Fitting an antibody Fv to a Deinococcus DUF2384 protein

The target was a DUF2384 domain-containing protein from Deinococcus, possibly just one domain of it. Structures were modelled, and whether a mutation helped, hurt or preserved binding was decided by computation, not measurement.

Target sequence: MNAHAHSQQPQAPRADLARILETEDYSLENIEAVALSLGGRQGADHFLNKRFPELGGRTPEEAVNDGDGEGVMYFLLRF

Starting Fv: VH: QVQLQQPGAELVKPGASVKLSCKASGYTLLIDFIHWVKQRPGHGLEWIGEILLFMGRSNYNEKIQKKATLTADKSSSTAFMQLSSLTSEDSAVYYCARWQRLSKTFVWGAGTTVTVSS VL: DILLTQSPAILSVSPGERVSFSCRASQSVDDYLHWYQQRTNGSPRLLIKYVNILESGIPSRFSGSGSGTDFTLSINSVESEDIANYYCQQTYGMSDTFGSGTKLEIK

Co-folded model of the target and the binder:
Amino acid sequence: MNAHAHSQQPQAPRADLARILETEDYSLENIEAVALSLGGRQGADHFLNKRFPELGGRTPEEAVNDGDGEGVMYFLLRF
Amino acid sequence: QVQLQQPGAELVKPGASVKLSCKASGYTLLIDFIHWVKQRPGHGLEWIGEILLFMGRSNYNEKIQKKATLTADKSSSTAFMQLSSLTSEDSAVYYCARWQRLSKTFVWGAGTTVTVSS
Amino acid sequence: DILLTQSPAILSVSPGERVSFSCRASQSVDDYLHWYQQRTNGSPRLLIKYVNILESGIPSRFSGSGSGTDFTLSINSVESEDIANYYCQQTYGMSDTFGSGTKLEIK
Repeated sequence: MNAHAHSQQPQAPRADLARILETEDYSLENIEAVALSLGGRQGADHFLNKRFPELGGRTPEEAVNDGDGEGVMYFLLRF
Repeated sequence: QVQLQQPGAELVKPGASVKLSCKASGYTLLIDFIHWVKQRPGHGLEWIGEILLFMGRSNYNEKIQKKATLTADKSSSTAFMQLSSLTSEDSAVYYCARWQRLSKTFVWGAGTTVTVSS
Repeated sequence: DILLTQSPAILSVSPGERVSFSCRASQSVDDYLHWYQQRTNGSPRLLIKYVNILESGIPSRFSGSGSGTDFTLSINSVESEDIANYYCQQTYGMSDTFGSGTKLEIK
């Protein structure tokens, strides 16, 4: 099943999204936690392992390492 | 209950600016986006842009001349759109719509009718 | 940007007929394609999300299908309350777009 941000599978227990976002810490760890909360393991893996034109052809990890963690979080939350 | 509150009408003069509000009521997640859409009388829907309430970060339609500046006040869950240098082409209904990230649905406001008239 | 082409501009049908609305994207939007109804003087109303998921409160006579670039909204038995404009919307990229709309009229 191609399950962009609308998976039919049970979602993982939600992270404390408010607490994570309040830190404004856009590390890969926090991006993964939010991705898990929104789309479960399958959705998170789909997002984290894909290259996106919206990220300049980079994966989320590559973009975070370049200092664009805020942009990655924005893109993740858009879906 | 009403989910998004927009003023019903704004009358403005050519060349002026107007700031439209879109207040989310009830339970609102700051990870939701507020989208803005223009509709001229007898025309279709034109996407203006979006703002992520949490970040105050905006994304705009690059195909149209920029007239809008989007801002947000997180503490009041209110999004704003300022339209500048108004002309008669800007007379339209302006909708805000909330993308509810967790339920994956859009909720629309009733729209604000902006009339640009001498 | 992704262009959405809706055809025809006007559909004119009798009550009880089946009607289909077409939306074609200039490039794949995966399943990020949604359908709206807008009655005269009303706000847009979400009908179908993600191609074929019926929004809560929408009558079951509405359905959606398609994939990638070609999408269809169907009403299996048109009622007078369905007189409206119908729009498709894509949310795949970093900018949303709407189709130009199809007006449904009763003969």

Numbering is sequential along each chain. In the starting model, the heavy chain lay against the target's helical Tyr74, Leu77 and Arg78, with CDR-H2 extending to Leu21 and Tyr26. Heavy-chain Glu50 and light-chain Asp96 formed salt bridges with target Arg78, while CDR-L1 reached the target's N-terminus.

1. The first trial made light-chain p.Met94Asp. This CDR-L3 methionine had rested against target Glu54, Tyr74, Phe75 and Arg78. Benchmarked against the running best, the variant ranked far lower for predicted binding and was dropped. No reliable pose emerged. A short, charged side chain probably could not cover the aromatic rings, and may have been repelled by target Glu54.

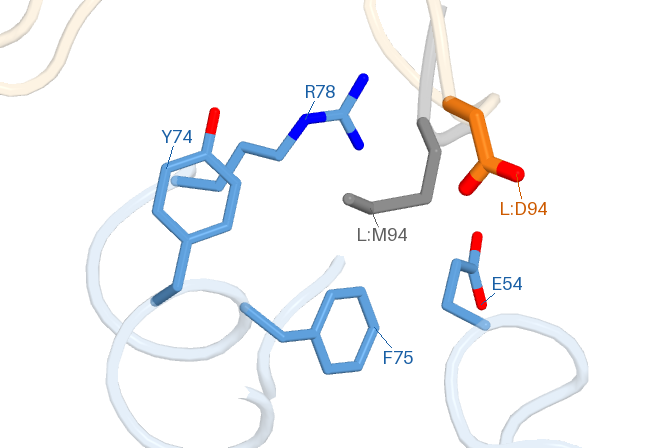
Light-chain p.Met94Asp beside target Glu54, Tyr74, Phe75 and Arg78, with the old side chain gray, the new one orange and the target blue. Here and below, any dashes link polar atoms that lie close in one sampled model; the text counts only contacts that most of the models share.

2. Heavy-chain p.Arg101Tyr came with light-chain p.Tyr50Gly/p.Gly93Val/p.Asp96Asn. Heavy-chain Arg101 had touched target Leu38 and hydrogen-bonded to the backbone of target Leu76, Leu77 and Phe79. Light-chain Tyr50 had met target His6, while Gly93 and Asp96 held target Arg78. For binding, the set was predicted to be detrimental and was discarded. The new tyrosine kept only target Leu38, position 50 lost contact, valine lost the backbone bond, and asparagine replaced the salt bridge with a hydrogen bond. Any of these could have contributed.

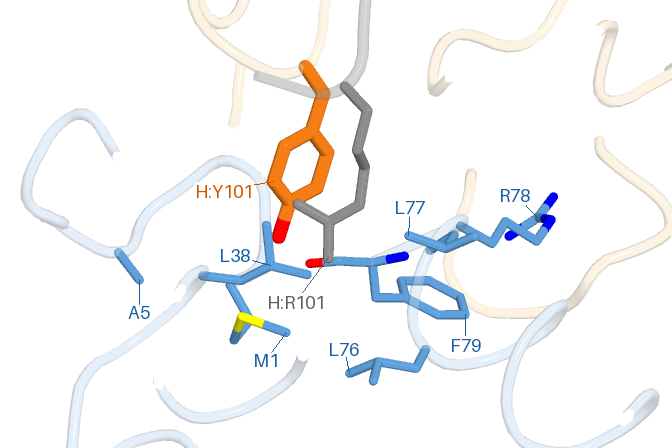
Heavy-chain p.Arg101Tyr near target Leu38, Leu77 and Phe79.

3. Heavy-chain p.Arg101Ile changed the same arginine, alongside light-chain p.Tyr32Phe, whose tyrosine had touched target His4, His6 and Phe79. Predicted binding improved, making this the running best. Isoleucine packed against target Leu38 and Leu77, phenylalanine kept Phe79, and light-chain Tyr50 gained a hydrogen bond to that residue's backbone. A nonpolar side chain plausibly suited the leucines, though the mutations were not separated here.

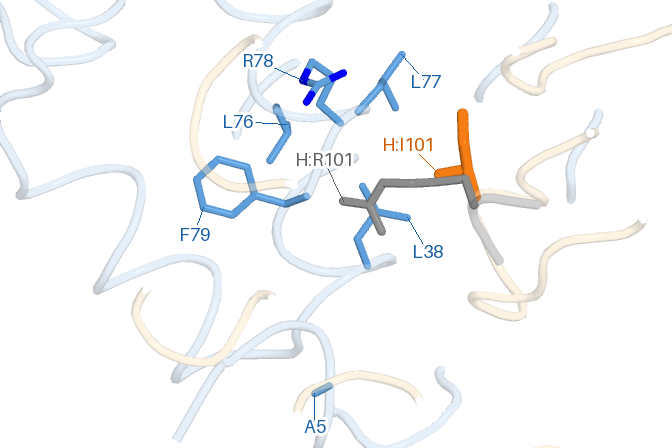
Heavy-chain p.Arg101Ile near target Leu38, Leu77 and Phe79.

4. Heavy-chain p.Tyr27Phe/p.Phe54Ile joined light-chain p.Thr91Val/p.Ser95Pro. Heavy-chain Tyr27 had no lasting contact, and Phe54 lay on target Ala18, Leu21 and Glu22. Light-chain Thr91 grazed target Arg78, to which Ser95 made a backbone hydrogen bond. Bearing these substitutions, the binder was predicted to bind about as strongly, so they were not kept. Isoleucine retained target Leu21 and Glu22, while proline lost the bond. New heavy-chain Trp99 contacts with target Leu77 and Arg78 may have compensated.

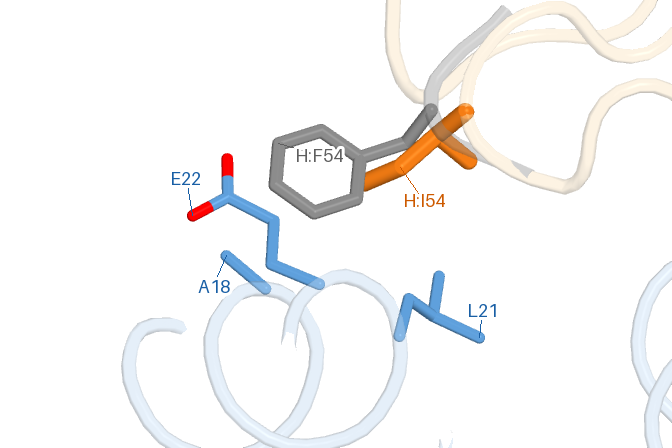
Heavy-chain p.Phe54Ile against target Ala18, Leu21 and Glu22.

5. Light-chain p.Asp96Gln replaced the aspartate that paired with target Arg78. The variant's predicted engagement with the target faded, and aspartate stayed. Glutamine only brushed the arginine. Together with the asparagine in trial 2, this suggested that a neutral amide was a poor stand-in for the negative charge.

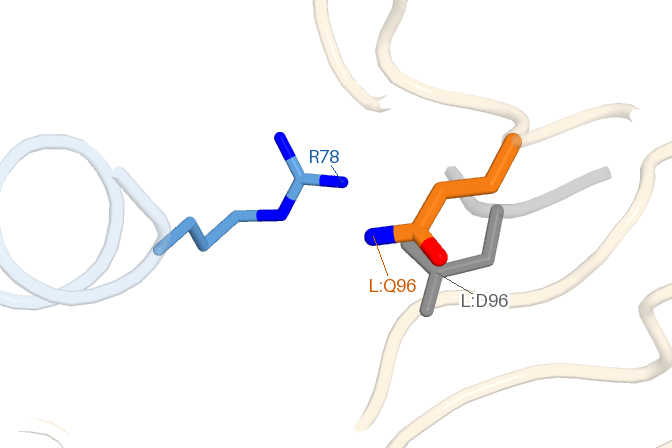
Light-chain p.Asp96Gln beside target Arg78.

6. Next came heavy-chain p.Leu29Met/p.Asp32Gly/p.Phe33Gly/p.Glu50Arg. Leu29 had no stable contact, and Asp32 skimmed target Arg14. Phe33 had covered target Tyr74, Leu77 and Arg78, while Glu50 bonded to target Tyr74 and Arg78. Against the running best, the variant ranked far lower for predicted binding and was set aside. It had no dependable pose. Removing a central ring and facing arginine with arginine were both plausible causes, but neither was isolated.

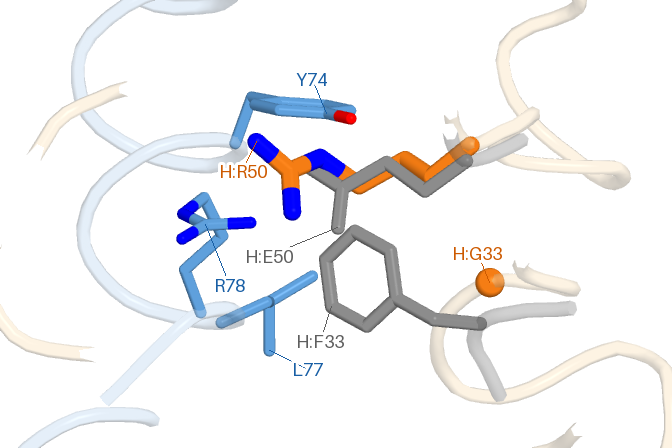
Heavy-chain p.Phe33Gly/p.Glu50Arg laid onto the earlier design's pose, with target Tyr74, Leu77 and Arg78.

7. Heavy-chain p.Leu102Phe altered a CDR-H3 leucine that scarcely reached target Ala12 and Leu38. The mutation was predicted to benefit binding and entered the running best. Phenylalanine packed against target Pro13, Arg14, Leu17, Ser37 and Leu38, apparently filling space that leucine had left open. Elsewhere, heavy-chain Leu29 and Asp32 gained polar links to target Arg14, and heavy-chain Lys74 paired with target Glu22.

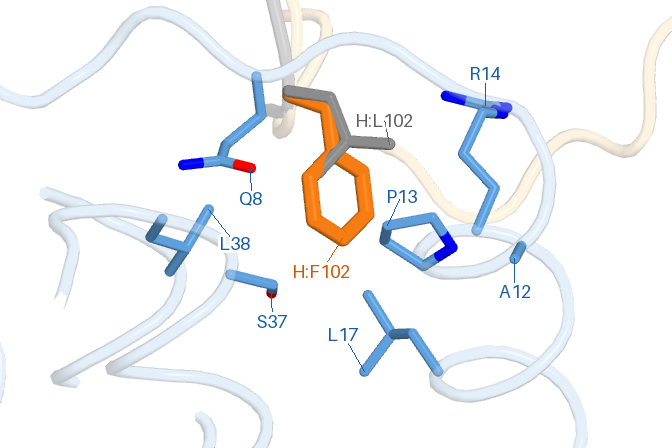
Heavy-chain p.Leu102Phe among target Pro13, Arg14, Leu17, Ser37 and Leu38.

8. Light-chain p.Tyr50Lys replaced the CDR-L2 tyrosine that hydrogen-bonded to the backbone of target Phe79. Modelled binding worsened, so tyrosine remained. Lysine made no lasting contact, like glycine in trial 2. The rigid ring probably held its hydroxyl where a flexible chain would not settle.

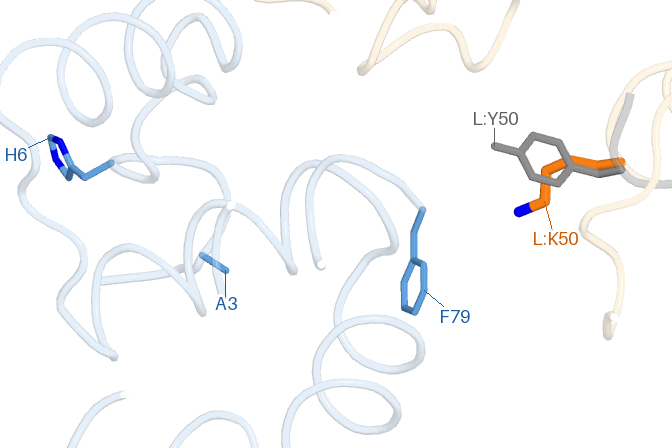
Light-chain p.Tyr50Lys near target His6 and Phe79.

9. Heavy-chain p.Leu52His changed a CDR-H2 residue resting on target Tyr74. With this substitution, the binder was expected to bind with roughly unchanged strength, and the running best stood. Histidine kept target Tyr74 and added Leu77, but the heavy-chain Leu29 and Asp32 links to target Arg14 disappeared. Either side chain seemed able to cover this spot.

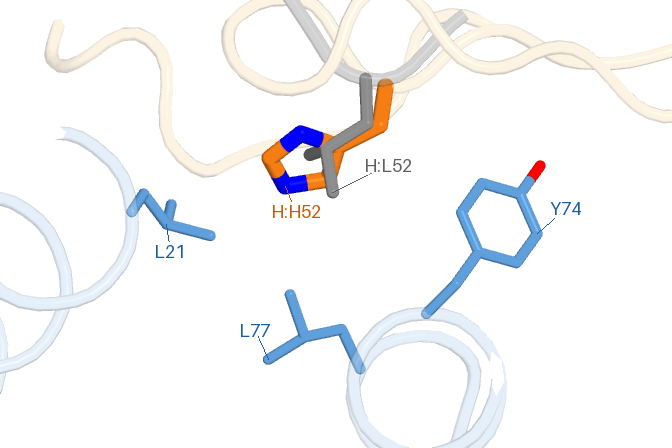
Heavy-chain p.Leu52His beside target Tyr74 and Leu77.

10. In heavy-chain p.Glu50Phe/p.Arg98Gln, the glutamate had bonded to target Tyr74 and Arg78, and the arginine had sat near the like-charged target Arg14. Predicted engagement fell sharply, and the pair was dropped. Phenylalanine still touched target Arg78 but offered neither the salt bridge nor the hydrogen bond, and glutamine made no steady contact. As in trial 6, losing the glutamate was a likely cause, though it never changed alone.

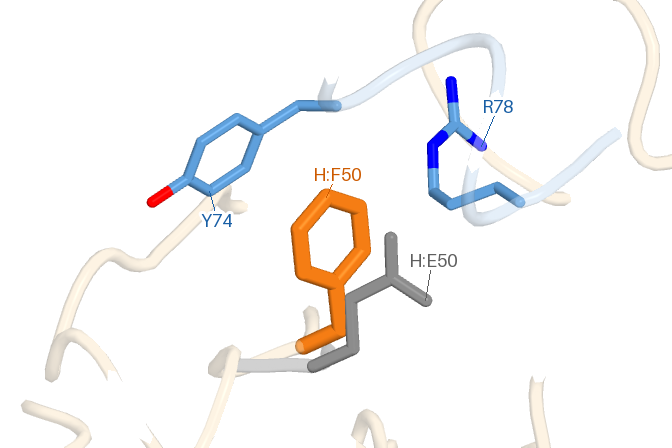
Heavy-chain p.Glu50Phe beside target Tyr74 and Arg78.

11. Light-chain p.Phe32Tyr restored the original residue where phenylalanine had touched target Met1 and Phe79. Benchmarked against the running best, it ranked about equally for predicted binding and was not adopted. Tyrosine met target His4 and Phe79. The hydroxyl seemed to matter little, pointing to heavy-chain Ile101 as the likelier source of the gain in trial 3.

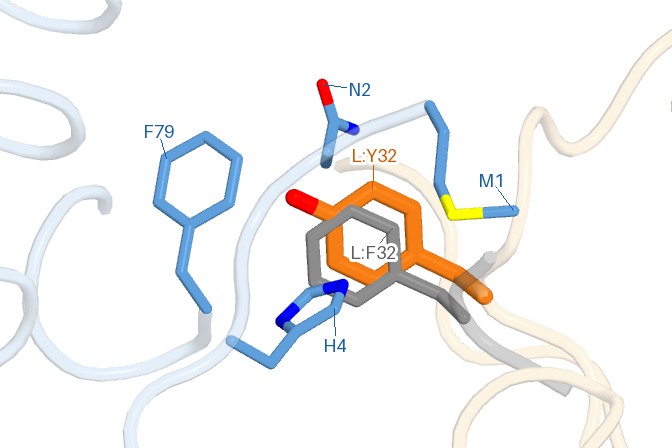
Light-chain p.Phe32Tyr near target Met1, His4 and Phe79.

12. Heavy-chain p.Ile31Asp was paired with light-chain p.Thr91Arg. The isoleucine had lain on target Arg14, Leu17 and Ala18, and the threonine just reached target Arg78. The pair was computed to be detrimental to binding and was left behind. Aspartate retained only target Leu17, while the new arginine sat close to target Arg78. Lost packing, charge repulsion or both could have been responsible.

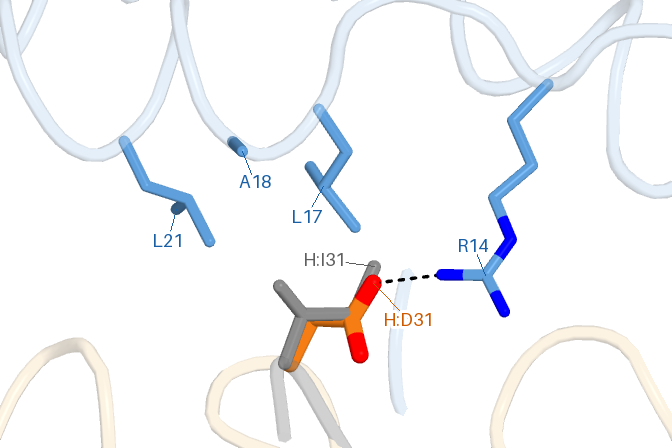
Heavy-chain p.Ile31Asp against target Arg14, Leu17 and Ala18.

13. Heavy-chain p.Leu52His/p.Phe54Leu/p.Ile101Val came with light-chain p.Phe32Tyr. The old heavy-chain residues had touched, respectively, target Tyr74, the Ala18/Leu21/Glu22 patch and Leu77, and the light-chain ring had met target Met1 and Phe79. Predicted binding improved, and all four entered the running best. The heavy-chain replacements kept their partners, while the tyrosine made only glancing contact. Heavy-chain Met55 gained target Leu21, and Trp99 bonded to the backbone of target Leu77. Since the histidine and tyrosine had each been neutral alone, the smaller residues at 54 and 101 may have eased the fit, but the contacts did not settle this.

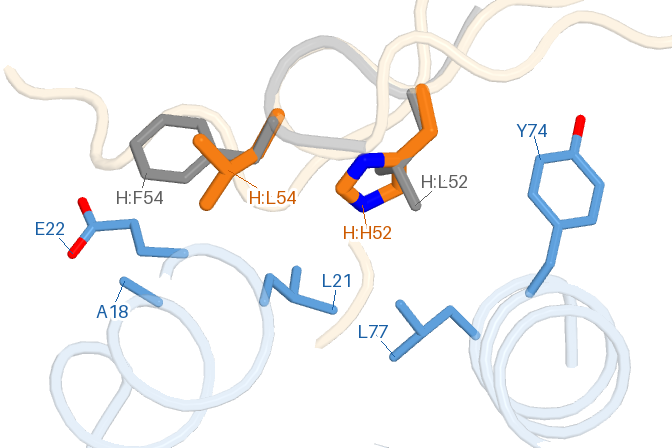
Heavy-chain p.Leu52His/p.Phe54Leu with target Ala18, Leu21, Glu22, Tyr74 and Leu77.

14. Light-chain p.Tyr32Phe again removed the hydroxyl, from a tyrosine now grazing target Met1, Asn2 and Phe79. Bearing it, the binder was predicted to bind about as strongly, so tyrosine stayed. Phenylalanine packed against target Phe79, reinforcing the impression that either ring would serve.

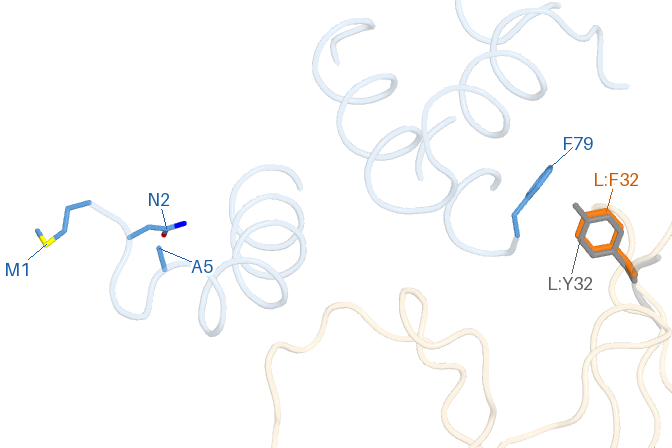
Light-chain p.Tyr32Phe near target Met1, Asn2 and Phe79.

15. Light-chain p.Asp30Gln changed a CDR-L1 aspartate that only brushed target Lys50. The variant's predicted engagement remained about steady, and it was not carried forward. Glutamine brushed the same lysine, suggesting that this loosely placed charge had contributed little.

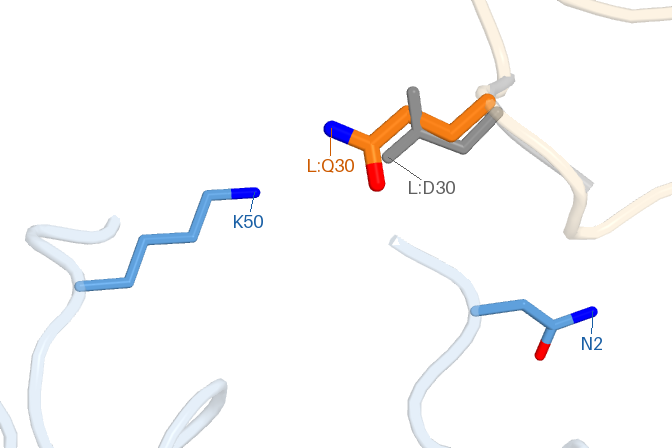
Light-chain p.Asp30Gln near target Asn2 and Lys50.

16. Heavy-chain p.Met55His accompanied light-chain p.Ile53Gln. The methionine had spanned target Leu21, Tyr26, Glu70 and Tyr74, whereas the isoleucine had no regular partner. Against the running best, the variant ranked lower for predicted binding and was discarded. Histidine traded that packing for a hydrogen bond to the backbone of target Leu21, and heavy-chain Glu50 lost target Tyr74. Glutamine stayed out of contact, making the methionine's removal the likelier cause.

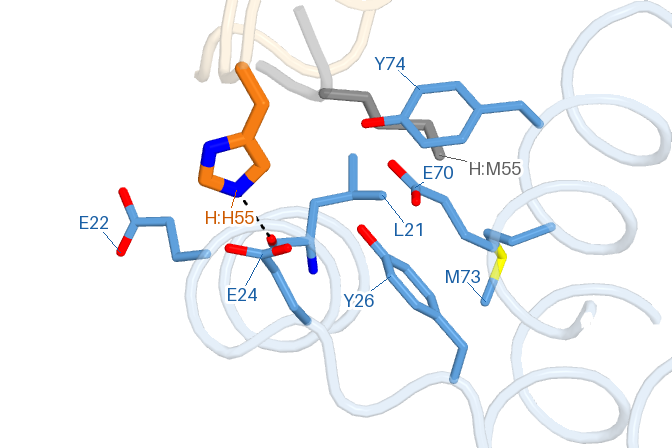
Heavy-chain p.Met55His among target Leu21, Tyr26, Glu70 and Tyr74.

The overall best came from trial 13. It ranked far above the start for predicted binding, with a confidently modelled interface. Its net changes were heavy-chain p.Leu52His/p.Phe54Leu/p.Arg101Val/p.Leu102Phe, the light chain having returned to its starting sequence.

Final Fv: VH: QVQLQQPGAELVKPGASVKLSCKASGYTLLIDFIHWVKQRPGHGLEWIGEIHLLMGRSNYNEKIQKKATLTADKSSSTAFMQLSSLTSEDSAVYYCARWQVFSKTFVWGAGTTVTVSS VL: DILLTQSPAILSVSPGERVSFSCRASQSVDDYLHWYQQRTNGSPRLLIKYVNILESGIPSRFSGSGSGTDFTLSINSVESEDIANYYCQQTYGMSDTFGSGTKLEIK

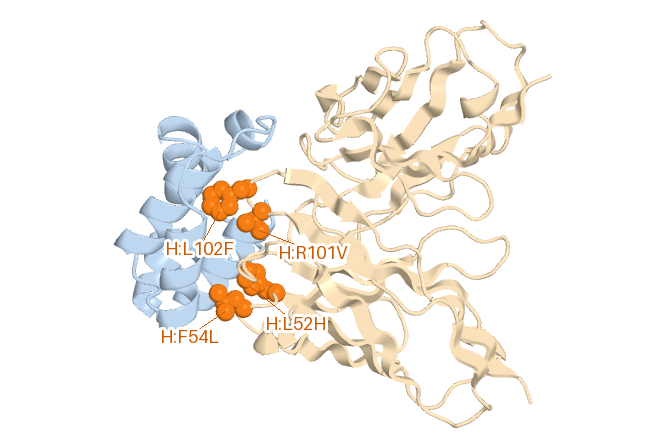
The final complex, with the target pale blue, the binder pale orange and side chains that differ from the start as orange spheres.

For this target, the predictions favored acidic partners for target Arg78 at heavy-chain 50 and light-chain 96, with light-chain Met94 and heavy-chain Phe33 and Met55 packing around target Tyr74. They also favored a compact nonpolar residue at heavy-chain 101 against target Leu77, phenylalanine at heavy-chain 102 between target Leu17 and Leu38, and light-chain Tyr50 reaching the backbone of target Phe79. The best design covered the target's Arg14 to Glu22 helix with nonpolar heavy-chain Ile31 and Leu54. Heavy-chain 52 and light-chain 30 and 32 tolerated the alternatives tried. The changes to avoid, judging partly from combined mutations, were neutralizing the acids around target Arg78, placing positive charge beside it, and swapping well-packed nonpolar side chains for polar ones.